# A helical minibinder against a Cohnella DUF386 protein

The starting design is a 65-residue minibinder that rests its first two helices, and the loop between them, against a DUF386 domain-containing protein from Cohnella.

Target: MMAGSLENWVKQGKTAPEGLRRAMEVLRETDFGSMPTGRLELDGDGMYAIVSESVTRSPEEALGEAHGVYADVHYVLKGTERMGFALRADGASVKQNLLETEDAVLYDKLEEESCLYLNQGMYAVFLPGEIHRPGMYLEAPAPLRKVVVKIHRDRLNS

Starting design: DRRFRLRIRFLAIWGRLTKRNGKPSAATARRIQRLARRLIDRHPDLSDEAFDAGFERIVLRALRE

The predicted pose of the binder on its target:
Amino acid sequence: MMAGSLENWVKQGKTAPEGLRRAMEVLRETDFGSMPTGRLELDGDGMYAIVSESVTRSPEEALGEAHGVYADVHYVLKGTERMGFALRADGASVKQNLLETEDAVLYDKLEEESCLYLNQGMYAVFLPGEIHRPGMYLEAPAPLRKVVVKIHRDRLNS
Amino acid sequence: DRRFRLRIRFLAIWGRLTKRNGKPSAATARRIQRLARRLIDRHPDLSDEAFDAGFERIVLRALRE
Repeated sequence: MMAGSLENWVKQGKTAPEGLRRAMEVLRETDFGSMPTGRLELDGDGMYAIVSESVTRSPEEALGEAHGVYADVHYVLKGTERMGFALRADGASVKQNLLETEDAVLYDKLEEESCLYLNQGMYAVFLPGEIHRPGMYLEAPAPLRKVVVKIHRDRLNS
Repeated sequence: DRRFRLRIRFLAIWGRLTKRNGKPSAATARRIQRLARRLIDRHPDLSDEAFDAGFERIVLRALRE
């Protein structure tokens, strides 16, 4: 798990895997604010982006998730996202296993949950298996525009 | 590697033209991406400048339809 601002990536990302470095290059060079919502192709099955607009949800509504094949780079384009995550390996109870159909495991509750507040231009990286709970509000429901760059785990070994 | 750089150039051009001309429907967005992929795959020897012109034509025609 890694988090920061895109503005500071050059210093923080010098030792990052090539797939992650390429994802940050995409974020820096593409005006996702002007792009349509939905899936955008970046590098075949190795990398794609999902641009979304939504309303932030309460912590009671939001589910935890983890992925088996793709790493996530969450990047806020407009608004503020409250992001929960679990640092312990057994830090959550499985609600539903959707790995075969959606590359996701869903969790009801995260034990000893940690929290990030991502403003415009901030990112959080979750590797395959890392449990995160995205899309929550701080005080009240508000609009959120974000992009999630999906990086196939094979692009994370260099 | 050049294919990835061309994808980035395509997205930059698309973003600029969308800002000026409005966002496409989901179906049009899929067509734009398909046509750009085909240009890169089928014409690997074009210059970067020729690719840029091709990407612009793809996006502008689709946004006008």

Binder helix 1 lies across target V26, T30 and L42, the loop covers target S34 to P36, and helix 2 meets the target strand at R39 to E41. All structures and binding outcomes here are computed, not measured. Mutations are always in the binder, and the baseline is the best design so far.

## Helix 1 and the target strand

Trial 1 makes F4L, A29E and Q33W. F4 rests on target R22 and V26, A29 grazes P36, and Q33 hydrogen-bonds to the target backbone at R39 and E41. The mutations leave a much weaker predicted binder. It has no reliable pose, so contacts cannot explain the loss.

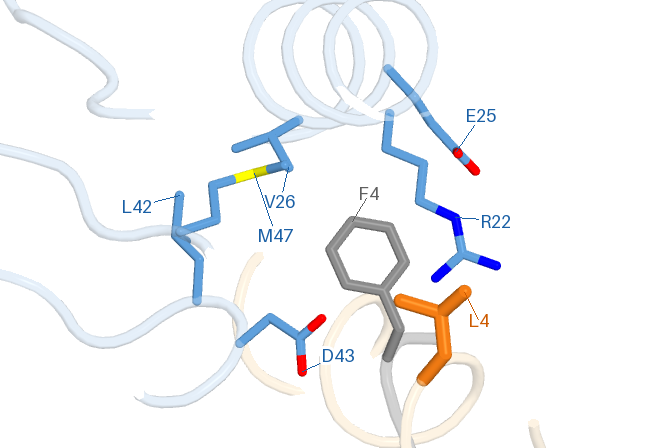
F4L overlaid on the earlier pose near target R22 and V26, with the old side chain gray, the new one orange and target residues blue. The close-ups each come from a single predicted structure, whose polar contacts are dashed; some don't hold up in repeat predictions, and the text doesn't count them.

Trial 2 combines R7I, L11K, K23I and Q33Y. R7 forms a salt bridge with target E41, L11 touches T30, K23 lies along S34 and M35, and Q33 holds the strand. The set is predicted to be highly detrimental to binding. No clear pose emerges, possibly because both polar links to the strand are disturbed together.

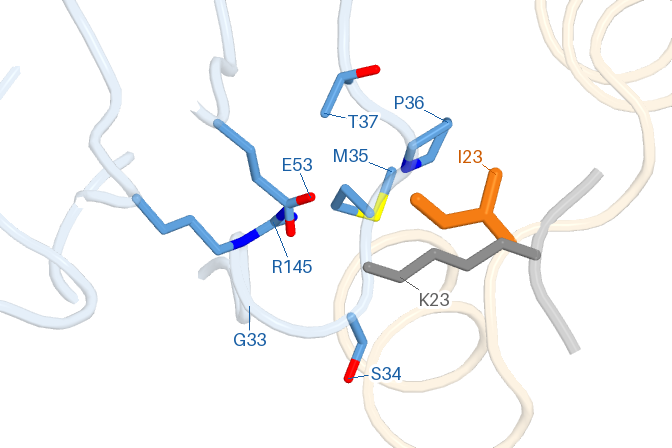
K23I overlaid on the earlier pose near target S34 and M35.

Trial 3 makes D1R, F4M, R7H and L11Y. D1 skims target R22, F4 covers R22 and V26, R7 pairs with E41, and L11 meets T30. The computed binding call is a large loss. The placement is uncertain, and no single mutation can be blamed.

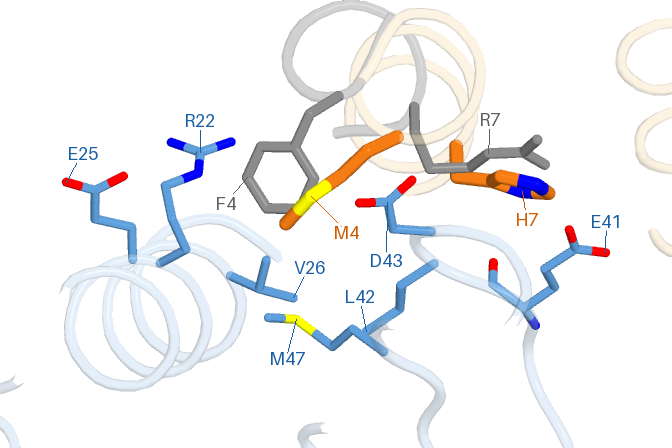
F4M and R7H with target R22, V26, E41 and L42.

Trial 4 applies F4Q, L11Y and Q33L to residues touching target V26, T30 and the strand, respectively. This binder is expected to bind far less avidly than the baseline. It finds no dependable pose, perhaps because glutamine lacks the ring of F4 and leucine cannot make the side-chain hydrogen bonds of Q33.

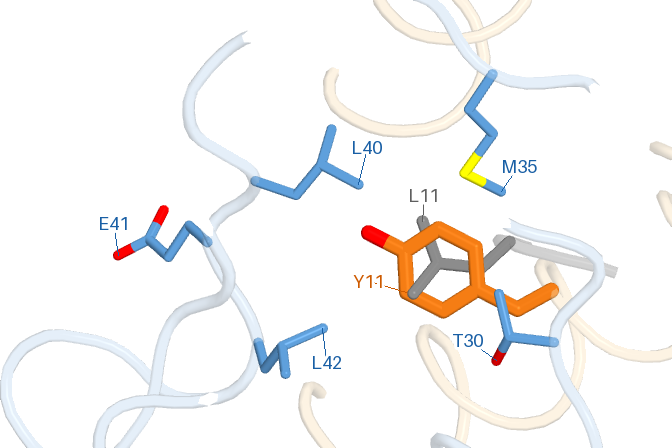
L11Y among target T30, M35 and L42.

## The loop and its flanking helices

Trial 5 makes T18M, K23R and A29S. T18 brushes target S34, K23 lies over S34 and M35 near the like-charged R145, and A29 grazes P36. Honestly, the mutant looks like an improvement in the prediction, and it becomes the baseline. M18 now leans on target P36, while S29 still only grazes it. R23 remains near target R145 but hydrogen-bonds to the G33 backbone and forms a salt bridge with E53. The longer reach of M18 and R23 plausibly helps, though neither is tested alone.

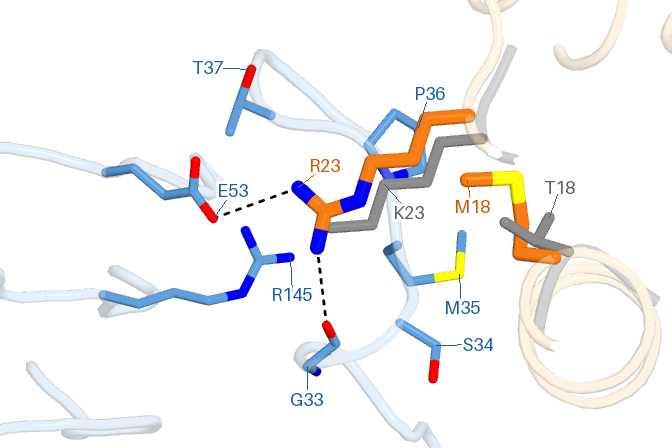
K23R and T18M with target G33, P36 and E53.

Trial 6 pairs R7L with L11K, replacing the partners of target E41 and T30. The pair leaves a far weaker binder in the model, with no settled pose. Losing a salt bridge and putting a charge beside nonpolar target residues could both contribute.

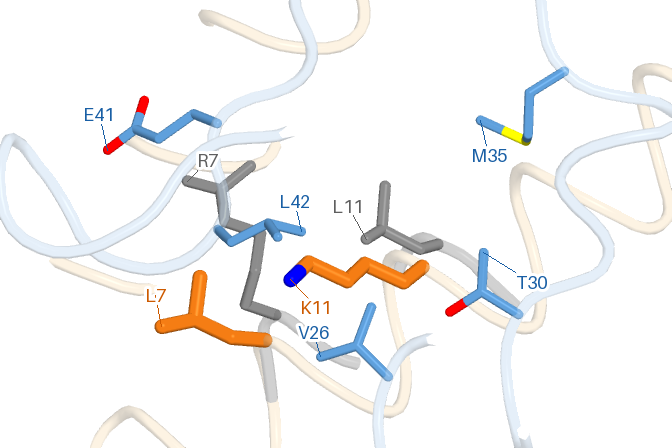
L11K and R7L overlaid on the earlier pose near target T30 and E41.

Trial 7 makes F4K and R37I. F4 sits against target R22, V26 and D43, and R37 pairs with E41. Relative to the baseline, the change is predicted to be very detrimental. The pose is unresolved, but removing an aromatic contact and a charge pair together is a plausible cause.

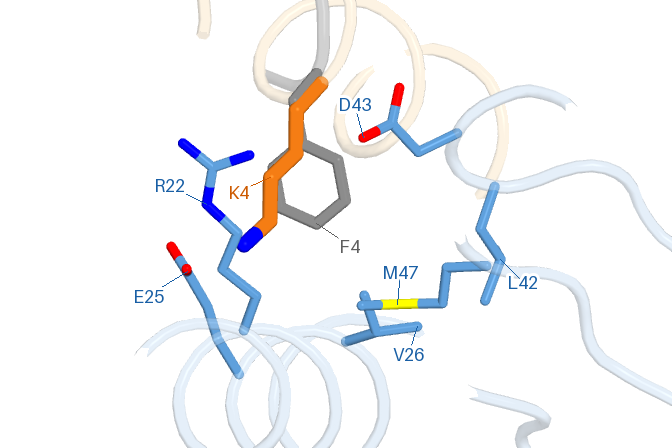
F4K overlaid on the earlier pose near target R22, V26 and D43.

Trial 8 makes P24L and L39F. P24 rests on target P36, while binder L39 has no lasting target contact. The predicted binding call is a gain, and both mutations carry forward. L24 only brushes P36, F39 stays off the target, and R23 is clear of target R145 in this model. These small shifts do not clearly explain the gain.

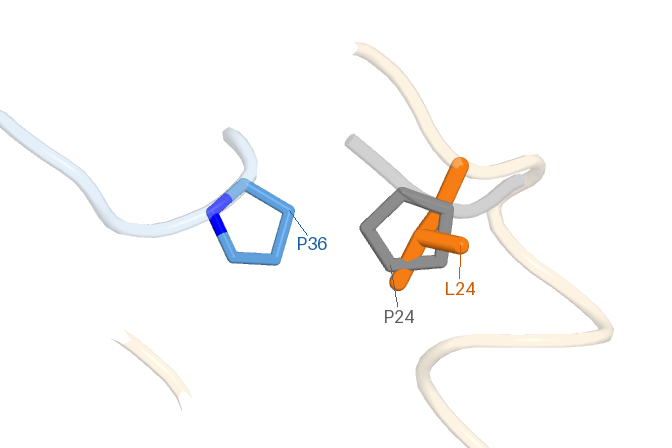
P24L beside target P36.

Trial 9 combines I8R, W14F, L24A and S47P. I8 touches target V26, W14 covers M35, P36 and L40, L24 brushes P36, and S47 has no regular partner. The binder is expected to bind more avidly than the baseline, and all four mutations are kept. R8 retains the contact with target V26 and adds salt bridges to E25 and E29, while F14 still covers M35 and P36. A24 and P47 make little or no contact. Elsewhere, R7 gains a hydrogen bond to the target E41 backbone, L11 shifts from T30 to M35, and K19 loses its salt bridge with D31. Matching the acidic target helix is an attractive explanation, but I8R is not isolated.

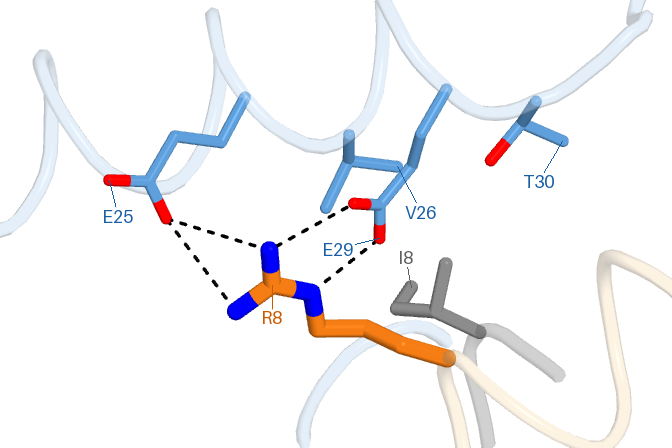
I8R with target E25, V26 and E29.

## The target helix and the patch around P36

Trial 10 makes D1R, F4N and A26L. D1 lies near the like-charged target D43, F4 nestles among R22, V26, L42 and D43, and A26 skims T37. Frankly, the modelled mutant looks like a big step backward. No trustworthy pose results, perhaps because small, polar asparagine fills the phenylalanine site poorly.

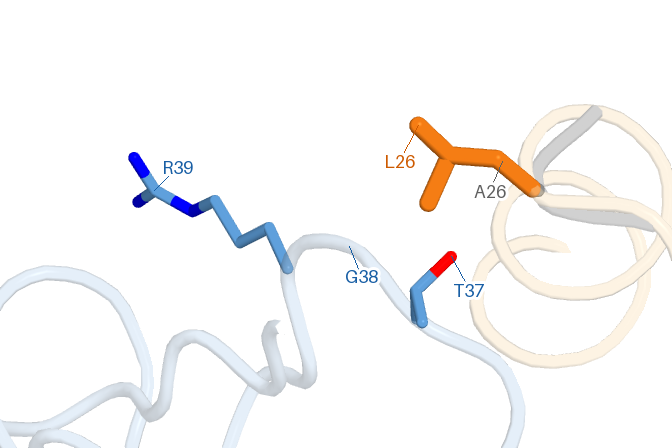
A26L overlaid on the earlier pose near target T37, G38 and R39.

Trial 11 makes F4L, R8Y and F14H. F4 occupies its site by target V26, R8 pairs with E25 and E29, and F14 covers M35 and P36. The mutations leave a much weaker predicted binder. Its placement is unclear, and reduced nonpolar contact and lost charge pairing are both candidate causes.

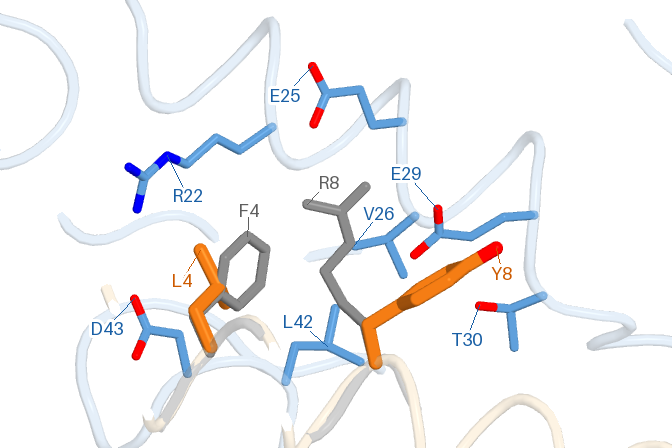
R8Y and F4L overlaid on the earlier pose near target E25, V26 and E29.

Trial 12 combines R5E, M18Q, R23M and V59I. M18 leans on target S34 and P36, R23 links to G33 and E53, and R5 and V59 lack stable target contacts. The set is predicted to be strongly detrimental. Q18 keeps only target S34, and M23 lies along S34 to P36 without either polar link. L11 also loses target M35 and F14 loses P36, suggesting that the whole patch loosens.

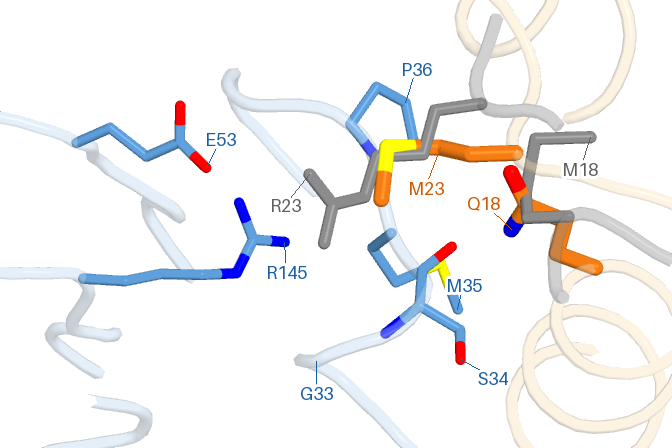
R23M and M18Q with target G33, S34, P36 and E53.

Trial 13 makes F4W and F14L, changing the ring beside target V26 and L42 and the ring over M35 and P36. The computed call is a large loss. W4 hydrogen-bonds to target E25 but gives up L42, L14 loses P36, and R7 loses its bond to the E41 backbone. The bulkier ring may displace helix 1, although F14L could share the cost.

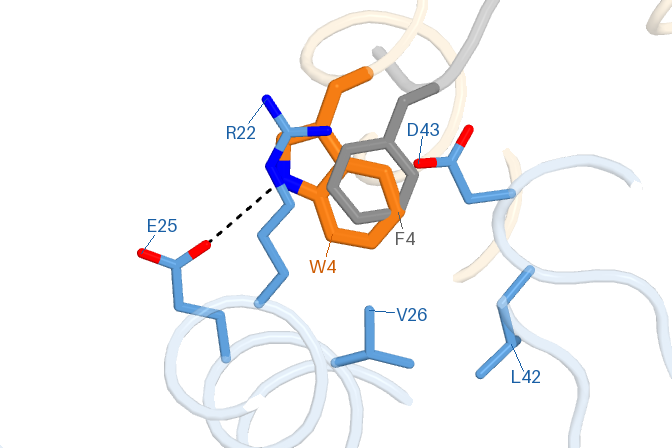
F4W among target R22, E25, V26 and L42.

## The binder's arginines and their partners

Trial 14 makes R7K, F14L and R23Q. R7 bonds to the target E41 backbone, F14 covers M35 and P36, and R23 engages G33 and E53. This binder is expected to bind less avidly than the baseline. K7 keeps the backbone bond, L14 loses target P36, and Q23 bonds to the S34 and M35 backbone with no salt bridge. Those substitute bonds may compensate only partly.

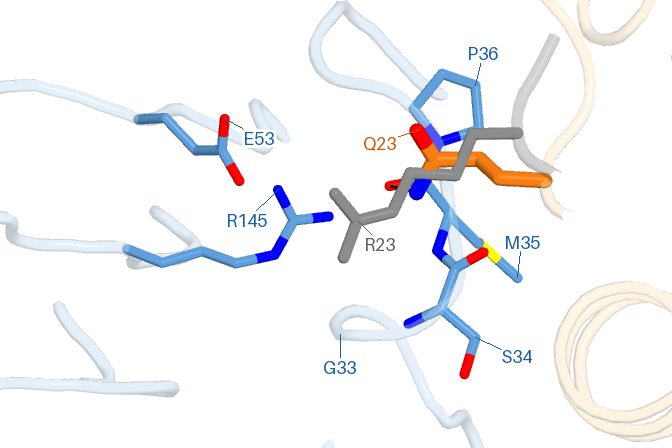
R23Q with target S34, M35 and E53.

Trial 15 makes M18Q and R23K, replacing the residue on target S34 and P36 and the one reaching G33 and E53. Honestly, the prediction looks like a long step backward. Q18 only skims the target, and K23 keeps the bond to target G33 but misses E53. As in trial 12, L11 and F14 lose contacts too, so M18 may help organize this patch.

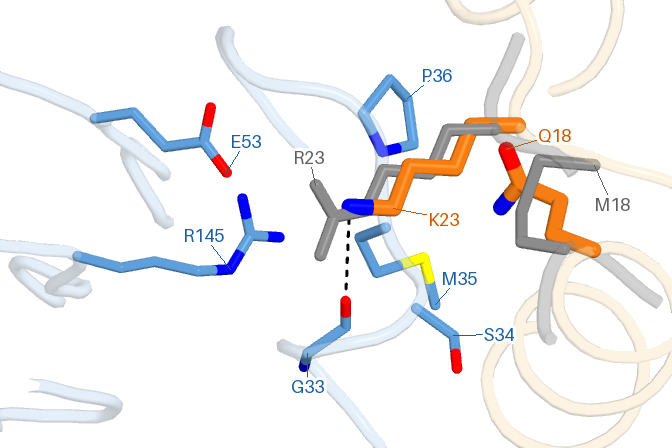
R23K and M18Q with target G33, P36 and E53.

Trial 16 pairs R7K with R8N. R7 lies along target E41 and L42, and R8 bridges E25 and E29. The pair leaves a far weaker binder in the model. K7 trades the backbone bond for a salt bridge with target E41, N8 merely brushes V26, and F4 loses L42. Since R7K also appears in the milder loss of trial 14, the missing R8 salt bridges are the likelier cause.

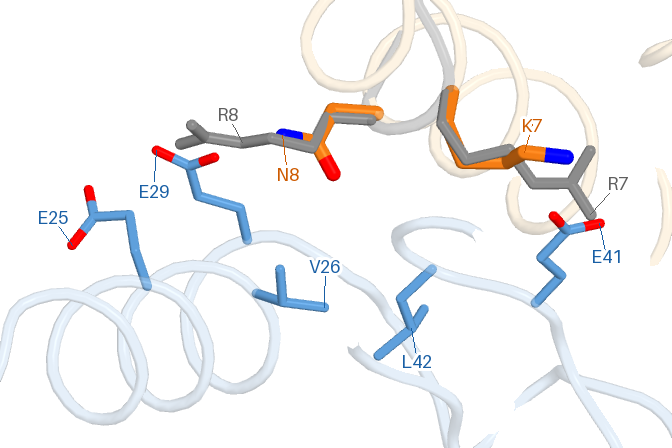
R7K and R8N with target E25, E29 and E41.

Trial 17 makes R23E and S25K. R23 engages target G33 to M35 and E53, with R145 nearby, while S25 grazes P36. The change is predicted to be detrimental relative to the baseline. Neither new residue holds a target contact. Glutamate finds no pairing with target R145, perhaps because E53 repels it.

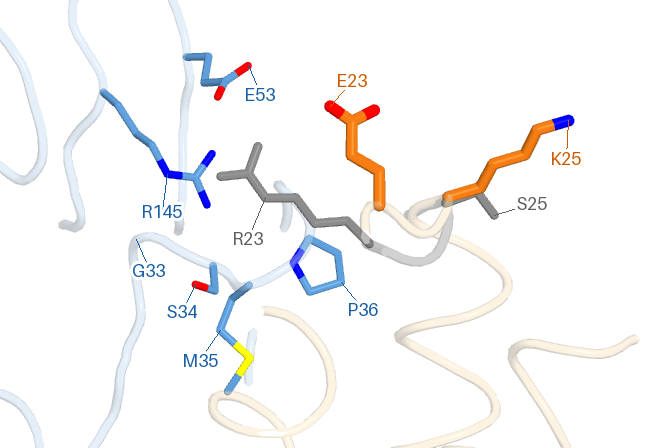
R23E and S25K with target P36, E53 and R145.

## The whole interface

The best design comes from trial 9 and is predicted to bind far better than the start, with a confidently modelled interface. It carries I8R, W14F, T18M, K23R, P24A, A29S, L39F and S47P.

Final design: DRRFRLRRRFLAIFGRLMKRNGRASAATSRRIQRLARRFIDRHPDLPDEAFDAGFERIVLRALRE

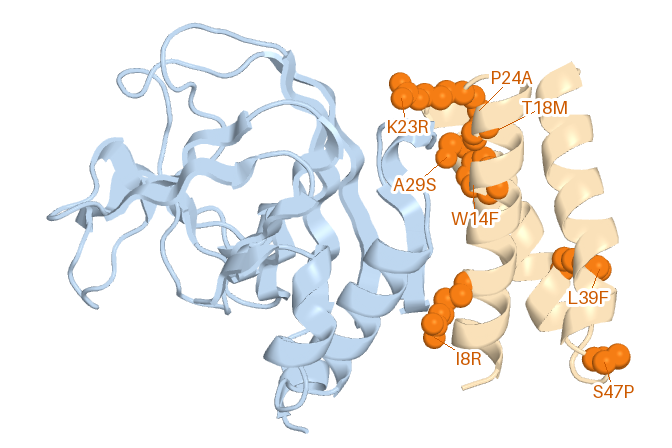
The final complex, with the target pale blue, the binder pale orange and side chains that differ from the start as orange spheres.

Every trial changes several residues, so preferences at single positions are inferences. The predictions favor nonpolar side chains at two sites: binder F4 against target V26 and L42, and binder L11, F14 and M18 over target S34 to P36. Around these, they favor long, positive side chains facing the target's glutamates, with binder R8 at E25 and E29, R23 at E53, and R37 at E41. Binder R7, R23 and Q33 add hydrogen bonds to the target backbone.

The predictions disfavor every tested combination that replaces F4, whether with an aliphatic, polar or larger residue. They also argue against lysine or tyrosine at binder position 11, leucine or histidine at 14, glutamine at 18, hydrophobic replacements for Q33, and giving up arginine at 7, 8 or 23.